This site on an Rrf2 family transcriptional regulator poses a mixed chemical problem: aromatic rings and a nonpolar loop lie among charged side chains and exposed backbone. A binder has to cover the greasy parts without stranding the polar ones. The candidate is a 63-residue helical minibinder. Every structure and binding verdict here comes from computation rather than experiment.

Target sequence: MFSKSSEYAIRAAIYIAAEGTRDKKIGIGEICDHIVAPRHFTAKILQVLTKNHIISSQAGVNGGFYLDNGQPAISLIEIVKAVDGDGLFKGCGLGLKECSETEPCPIHHQFKPIRNAIIKMMHDATIAGMAAELKKGGGFLRKH

Starting binder: MNLEDFMTEEERELYRDIQSDIAFLTRELKNSDGDDRDDTLMLLRTIYEDEYEFLERIRRKMA

In silico complex, binder last:
Amino acid sequence: MFSKSSEYAIRAAIYIAAEGTRDKKIGIGEICDHIVAPRHFTAKILQVLTKNHIISSQAGVNGGFYLDNGQPAISLIEIVKAVDGDGLFKGCGLGLKECSETEPCPIHHQFKPIRNAIIKMMHDATIAGMAAELKKGGGFLRKH
Amino acid sequence: MNLEDFMTEEERELYRDIQSDIAFLTRELKNSDGDDRDDTLMLLRTIYEDEYEFLERIRRKMA
């Protein structure tokens, strides 16, 4: 469902939300070790997330990644849009380039409610909420 | 004369990370199939392009 790029981005963002604050910034090495991800590529992804105001970063010896206090809740949909764009949310179930209410594909009316439910889940799922679940032992960000 | 002799410490670290990513993604590719394999190949292509651009920047220092 998610691209590999989005998978790395989501897992990294949840880890940063779980462990990173303005006072305890998290380095790229720690992130990649915990989520088991390629370091250079993940660094490129984290720059995209920073540019889109999804996470915060600071350069230098005491630098790293964090979520700032009081920033708006960040949902899965914002991460996926930043990394992969809007394609997942506008596409047809049959892969047609333009599938809409005015030019529906044969499964449009059956597919639309499912896509909307997925979009709603992605809006409702916040990285802070998922980080809280991770801290309670309610999930994993890596394979064994 | 090695390309590494013309790199700063920061550039050497970046080059090591690029090489490590190639190794990581090559191993992922070995254990993947279907769409996962295609995504892994795309990431590898991206990293090889980054390597090429990095090495070209270093080669320009040698001229």

Initially, the binder's first helix lies along the target from Val36 to Phe41, while its second faces target Lys4, Tyr8, His40, Phe41 and Lys44. Each round makes substitutions in the incumbent, the best binder so far.

## Round 1

The first helix takes valine in place of Ile18, which rests against target His40, and proline in place of Phe24, which covers target Val36, Ala37 and Pro38. The mutant is predicted to bind far less avidly than the incumbent. No reliable binding pose emerges. Proline probably disrupts the helix while removing aromatic packing, though valine may contribute.

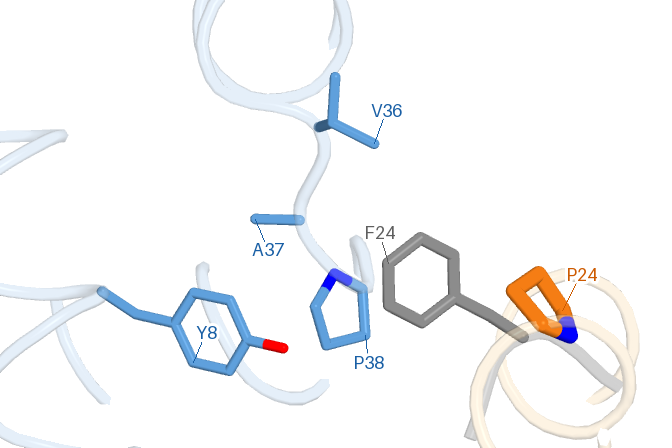
Proline in place of Phe24, overlaid on the earlier pose near target Tyr8, Val36, Ala37 and Pro38, with the old side chain gray, the new orange and target residues blue. In every panel, a dashed line is a polar contact in that particular model; only those that persist from model to model count as bonds in the text.

## Round 2

Glutamine goes in place of Asp17, which touches target Arg39, and serine in place of Leu43, which meets target Lys4, Tyr8 and Phe41 from the second helix. If both are introduced, binding is expected to weaken greatly. The binder cannot be placed with confidence. Small, polar serine plausibly leaves the aromatic patch uncovered, but its effect is not isolated.

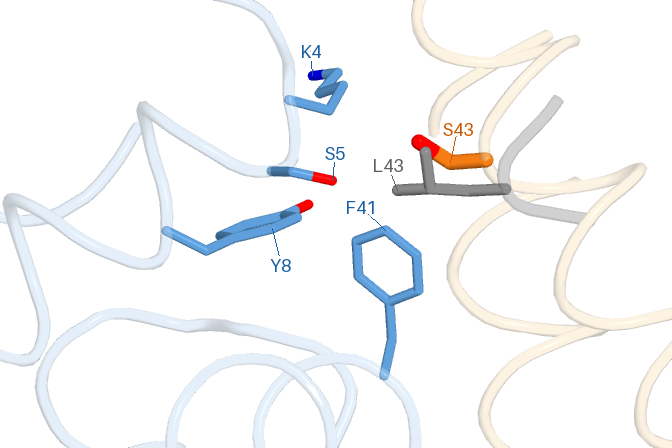
Serine in place of Leu43, with target Lys4, Ser5, Tyr8 and Phe41.

## Round 3

Next comes leucine in place of Asp17, beside target Arg39, and glutamate in place of Asp39, which hydrogen-bonds to the backbone of target Lys4. Introducing them sharply decreases predicted affinity. Both contacts survive, and Glu39 also reaches target Ser3. However, binder Glu28 loses its salt bridge to Lys4, and binder Leu43 leaves target Tyr8. The longer acid may keep its bond at its neighbors' expense.

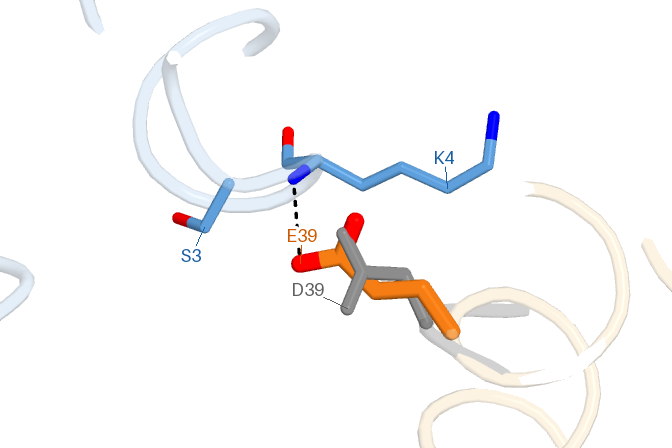
Glutamate in place of Asp39, with target Ser3 and Lys4.

## Round 4

The second helix receives lysine in place of Asp35, which has no lasting target contact, and valine in place of Ile47, which lies against target Phe41. The prediction classes this pair as affinity-enhancing, and it becomes the incumbent. Val47 meets both His40 and Phe41, Lys35 grazes target Ser3, and binder Asp17 leaves target Arg39. Valine may seat the helix better, or lysine may ease repulsion in an acidic stretch of the binder; neither can be credited alone.

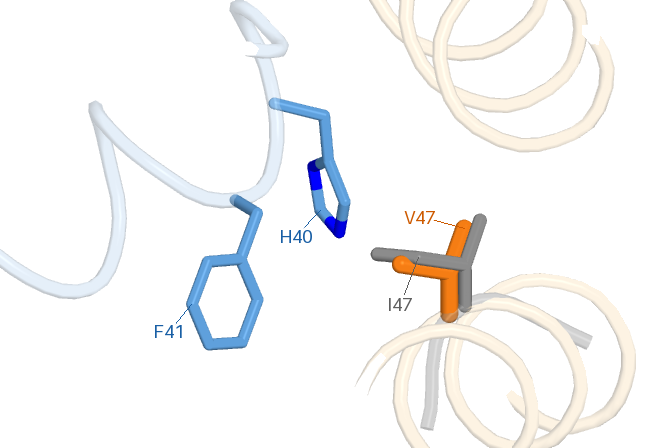
Valine in place of Ile47, with target His40 and Phe41.

## Round 5

This round puts isoleucine in place of Leu14 and tyrosine in place of Leu25, first-helix residues that brush target His40 and Pro38, respectively. The mutant is expected to bind much less avidly than the incumbent. Its placement is uncertain, so contacts offer no explanation, although tyrosine's bulk could crowd the interface.

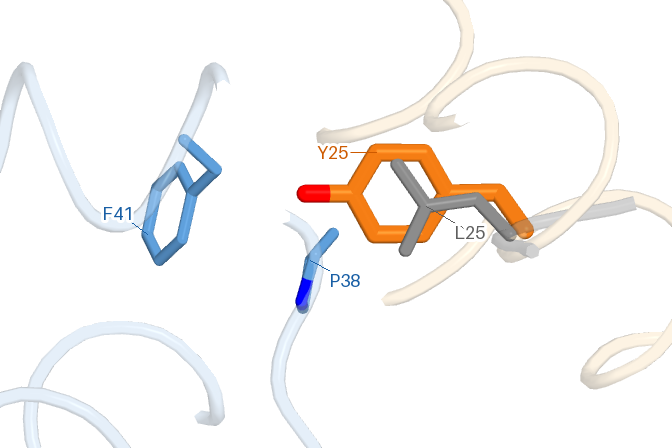
Tyrosine in place of Leu25, with target Pro38 and Phe41.

## Round 6

Lysine goes in place of both Leu14, which skims target His40, and Tyr52, which lies off the interface. With these introduced, predicted binding stays about the same, and neither is kept. Lys14 still only skims His40, suggesting that little depends on this contact.

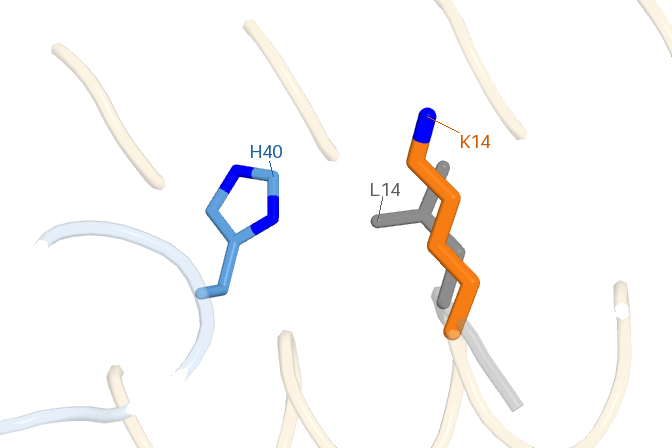
Lysine in place of Leu14, with target His40.

## Round 7

Lysine in place of Tyr52 returns, now with isoleucine in place of Leu43, which contacts target Lys4, Tyr8 and Phe41. Introducing the pair increases predicted affinity, and both enter the incumbent.

Ile43 keeps the same partners, while Lys52 stays clear of the target. Binder Asp39 gains packing against target Ser3, but binder Thr40 and Asp36 lose their contacts with Lys4, leaving Asp36 near the like charge of target Glu7. Since Lys52 brings no evident gain in round 6, isoleucine is the likelier cause, perhaps because its branching fits the aromatic patch better.

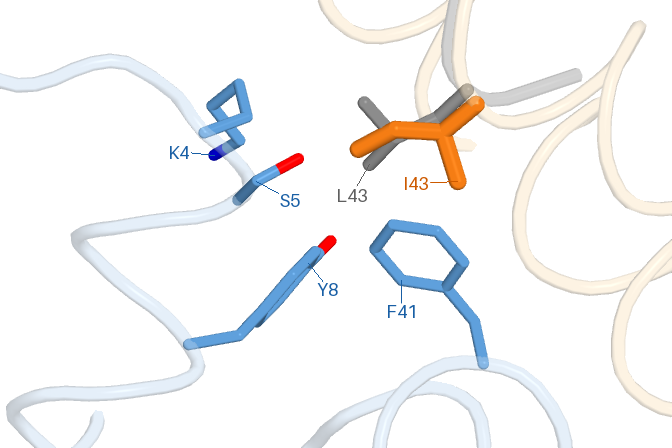
Isoleucine in place of Leu43, with target Lys4, Ser5, Tyr8 and Phe41.

## Round 8

The substitutions are aspartate in place of Glu10 and leucine in place of Phe54, one on each helix, neither in steady contact with the target. Their computed classification is affinity-neutral, and the incumbent stands. The new residues also miss the target, and binder Leu14 settles against target His40 without evident benefit.

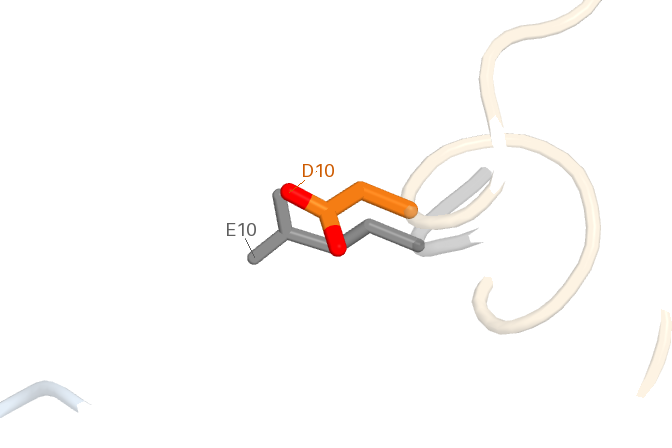
Aspartate in place of Glu10, with no target residue near enough to draw.

## Round 9

Serine goes in place of Asp21, which hydrogen-bonds to the backbone of target Arg39, His40 and Phe41, and leucine in place of Phe24, which covers the preceding target loop. This mutant is predicted to bind far less avidly than the incumbent. No dependable pose is found. Backbone NH groups at the start of a helix welcome a carboxylate, so losing that apparent cap could be costly, as could losing the neighboring ring.

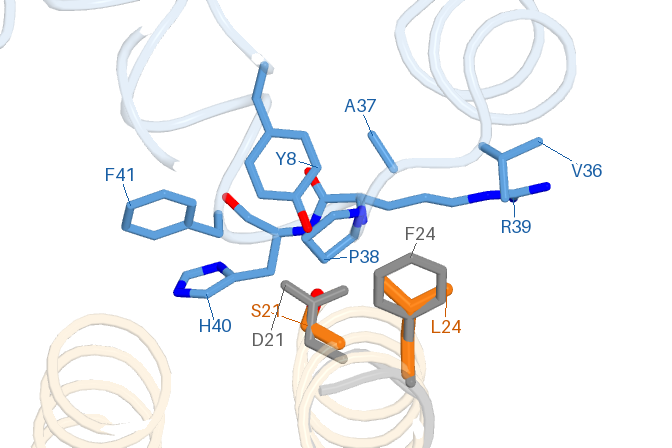
Serine in place of Asp21 and leucine in place of Phe24, overlaid on the earlier pose with target Tyr8 and Val36 through Phe41.

## Round 10

The binder takes proline in place of Leu25, which lightly touches target Tyr8 and Pro38, and threonine in place of Asp39, which meets target Ser3 and bonds to the Lys4 backbone. If these are introduced, modelled binding weakens severely. The complex has no trustworthy arrangement. Proline may distort the first helix, and threonine may fail to reproduce aspartate's bond.

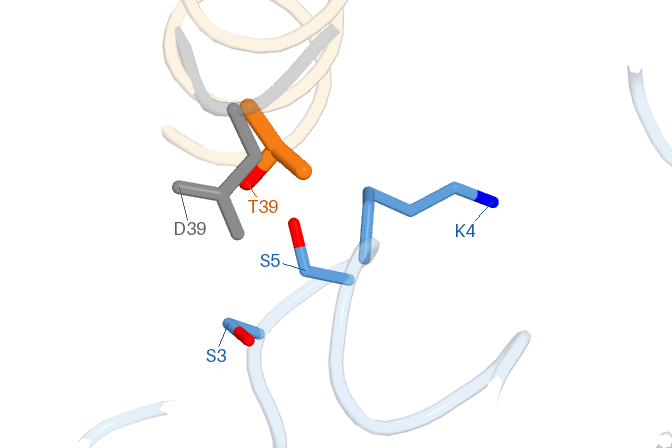
Threonine in place of Asp39, overlaid on the earlier pose with target Ser3, Lys4 and Ser5.

## Round 11

Lysine in place of Leu14, at the fringe of target His40, accompanies tryptophan in place of Tyr15, which lacks a steady target partner. Introducing them leaves predicted affinity essentially unchanged, and neither is retained. Lys14 grazes His40 and Trp15 finds no partner, so the larger ring apparently adds nothing.

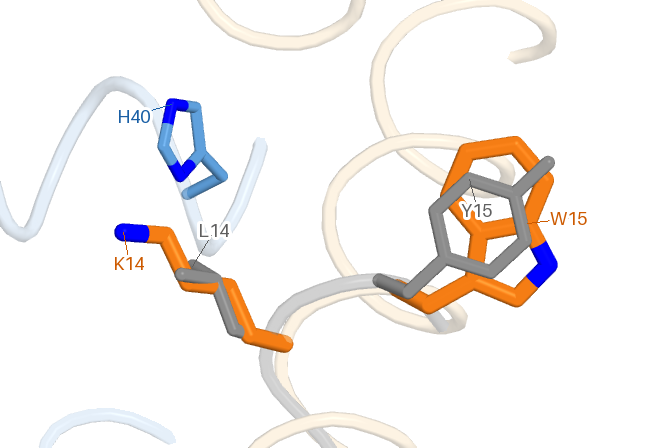
Lysine in place of Leu14 and tryptophan in place of Tyr15, with target His40.

## Round 12

The loop between the binder's helices, which does not engage the target, receives alanine in place of Ser32 and glycine in place of Asp33. The pair is predicted to be affinity-neutral and is not kept. The loop remains outside the interface, which probably explains its tolerance.

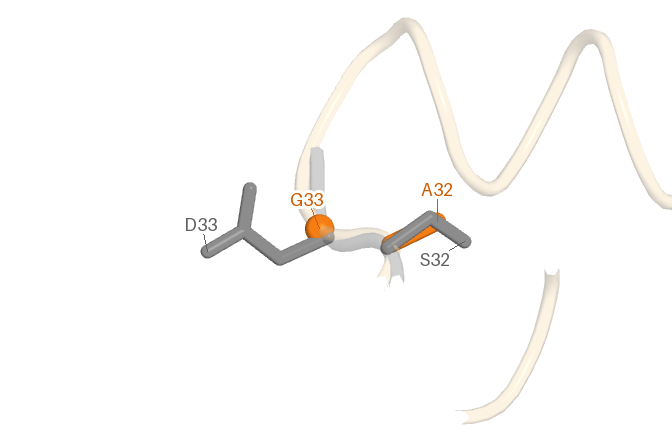
Alanine in place of Ser32 and glycine in place of Asp33, with no target residue near enough to draw.

## Round 13

Serine goes in place of Leu14, which brushes target His40, and isoleucine in place of Asp21, the partner of the target backbone from Arg39 to Phe41. The mutant is expected to bind much less avidly than the incumbent. It adopts a different pose, with Ile21 against target His40 and Lys44 and the backbone bonds gone. A hydrocarbon side chain cannot accept hydrogen bonds, the likelier problem given position 14's tolerance of lysine.

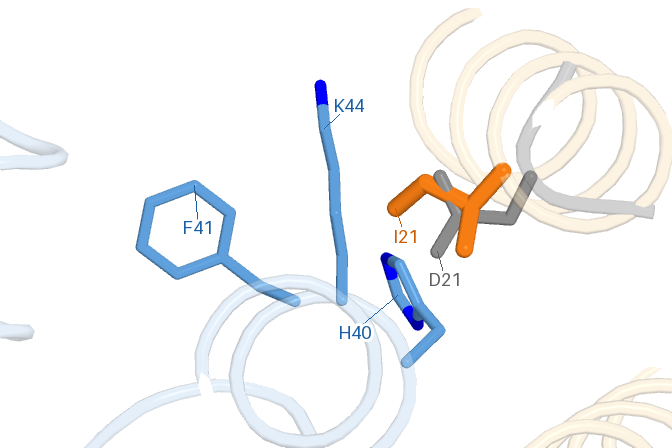
Isoleucine in place of Asp21, with the old binder overlaid on the new pose near target His40, Phe41 and Lys44.

## Round 14

Both aspartates that bond to target backbone change: serine in place of Asp21 and asparagine in place of Asp39. If both are introduced, predicted binding falls steeply. The pose shifts. Ser21 bonds to the backbone of target His40 and Phe41 but not Arg39, and Asn39 turns to target Asp84. Binder Phe24 slides from target Val36 and Ala37 onto Tyr8 and Phe41. These neutral replacements together seem unable to hold the original alignment.

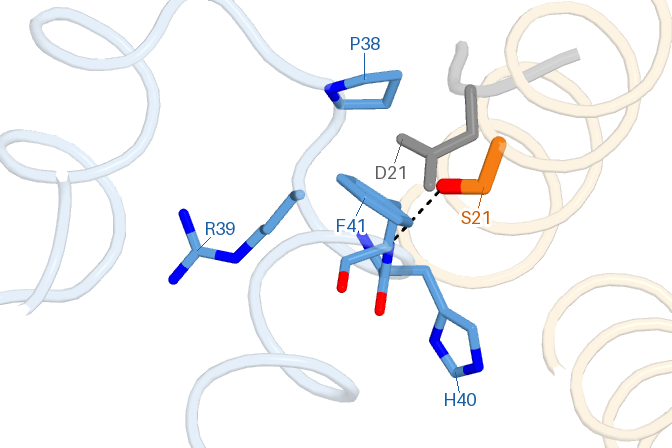
Serine in place of Asp21, with target Pro38, Arg39, His40 and Phe41.

## Round 15

This round tries alanine in place of Leu14, which skims target His40, and asparagine in place of Lys35, which skims target Phe2 and Ser3. Introducing them leaves computed affinity about the same, so the incumbent stays. Both faint contacts disappear, suggesting that neither matters much and hinting that valine is the more useful substitution of round 4.

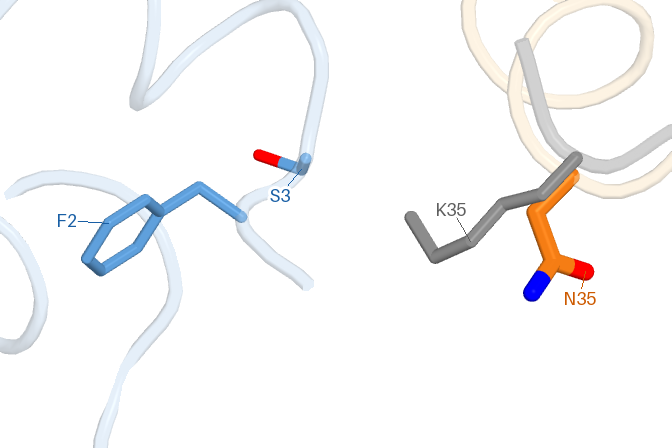
Asparagine in place of Lys35, with target Phe2 and Ser3.

## Round 16

Phenylalanine goes in place of Leu14, near target His40, and glutamate in place of Ile43, which sits against target Lys4, Tyr8 and Phe41. The prediction classes the mutant as strongly affinity-reducing. Phe14 rests on His40 and binder Thr46 reaches Phe41, but Glu43 loses Tyr8, and binder Asp39 loses both target Ser3 and its bond to Lys4. Burying a charge against aromatic rings probably costs more than the new packing repays.

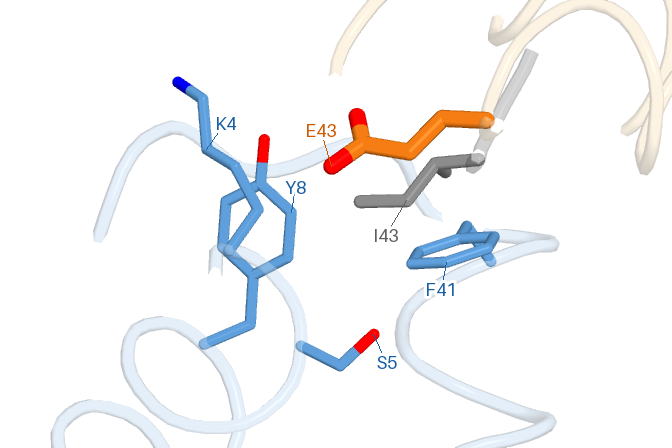
Glutamate in place of Ile43, with target Lys4, Ser5, Tyr8 and Phe41.

## Round 17

The backbone-bonding pair changes again, with arginine in place of Asp21 and glutamate in place of Asp39. The mutant is modelled as binding far less avidly than the incumbent. In a different pose, Arg21 lies against target Pro38 and Phe41 without backbone bonds, and Glu39 has no steady partner. A long cation seems poorly suited to backbone NH groups, though glutamate may share the blame, as round 3 suggests.

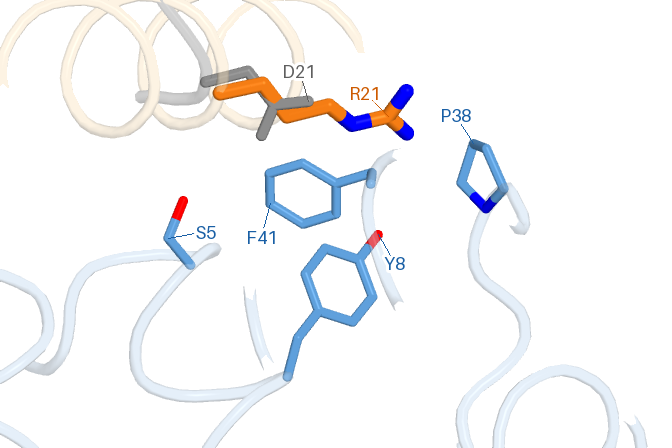
Arginine in place of Asp21, with the old binder overlaid on the new pose near target Ser5, Tyr8, Pro38 and Phe41.

## Round 18

Tyrosine goes in place of Glu28, which grazes target Lys4, and glutamate in place of Asp36, which sits near target Glu7. If these are introduced, binding is expected to weaken greatly. No convincing pose remains to explain why. Tyrosine removes a negative charge near Lys4, and glutamate could bring one closer to Glu7, but both ideas are conjecture.

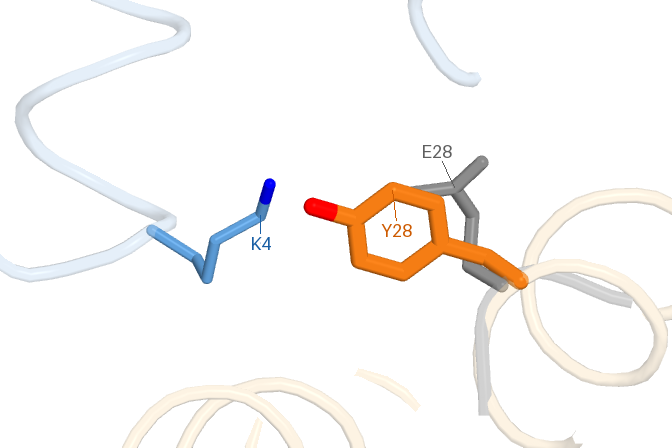
Tyrosine in place of Glu28, with target Lys4.

## The resulting design

The best design is the incumbent from round 7, predicted to bind far better than the start. It carries lysine in place of Asp35, isoleucine in place of Leu43, valine in place of Ile47 and lysine in place of Tyr52.

Final binder: MNLEDFMTEEERELYRDIQSDIAFLTRELKNSDGKDRDDTLMILRTVYEDEKEFLERIRRKMA

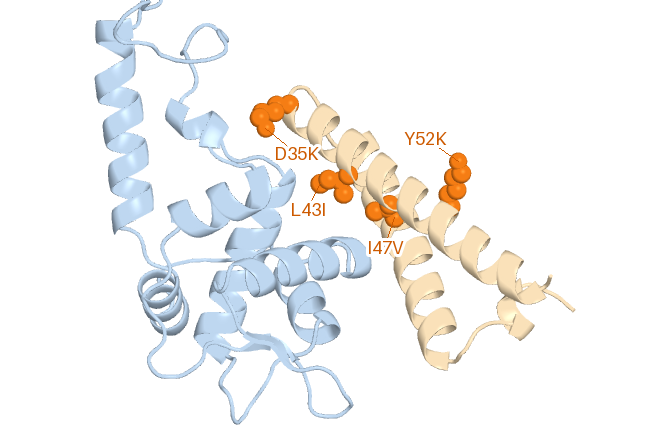
The final complex, with the target pale blue, the binder pale orange and side chains that differ from the start as orange spheres.

The predictions favor short acidic side chains that meet the target's backbone: binder Asp21 at target Arg39 through Phe41, and binder Asp39 at target Lys4. Around these they favor closely fitted nonpolar groups, with binder Phe24 over the target's Val36 to Pro38 loop, binder Ile43 against target Lys4, Tyr8 and Phe41, and binder Val47 against target His40 and Phe41. Binder Ile18 also rests on His40, while binder Asp50 hydrogen-bonds to His40 and forms a salt bridge with target Lys44, although Asp50 is never varied.

Designs fare poorly in the predictions when they carry proline in the first helix, a polar or charged residue at position 43, or any tested replacement for Asp21 or Asp39. Tyrosine at 25 or 28 and glutamate at 36 also warrant caution. Because the substitutions come in pairs, these assignments remain inferences. Binder positions 10, 15, 32, 33, 35, 52 and 54 appear tolerant, and position 14 accepts lysine or alanine. The predicted gains accompany small changes in hydrophobic shape on the second helix, with both backbone-binding aspartates left intact.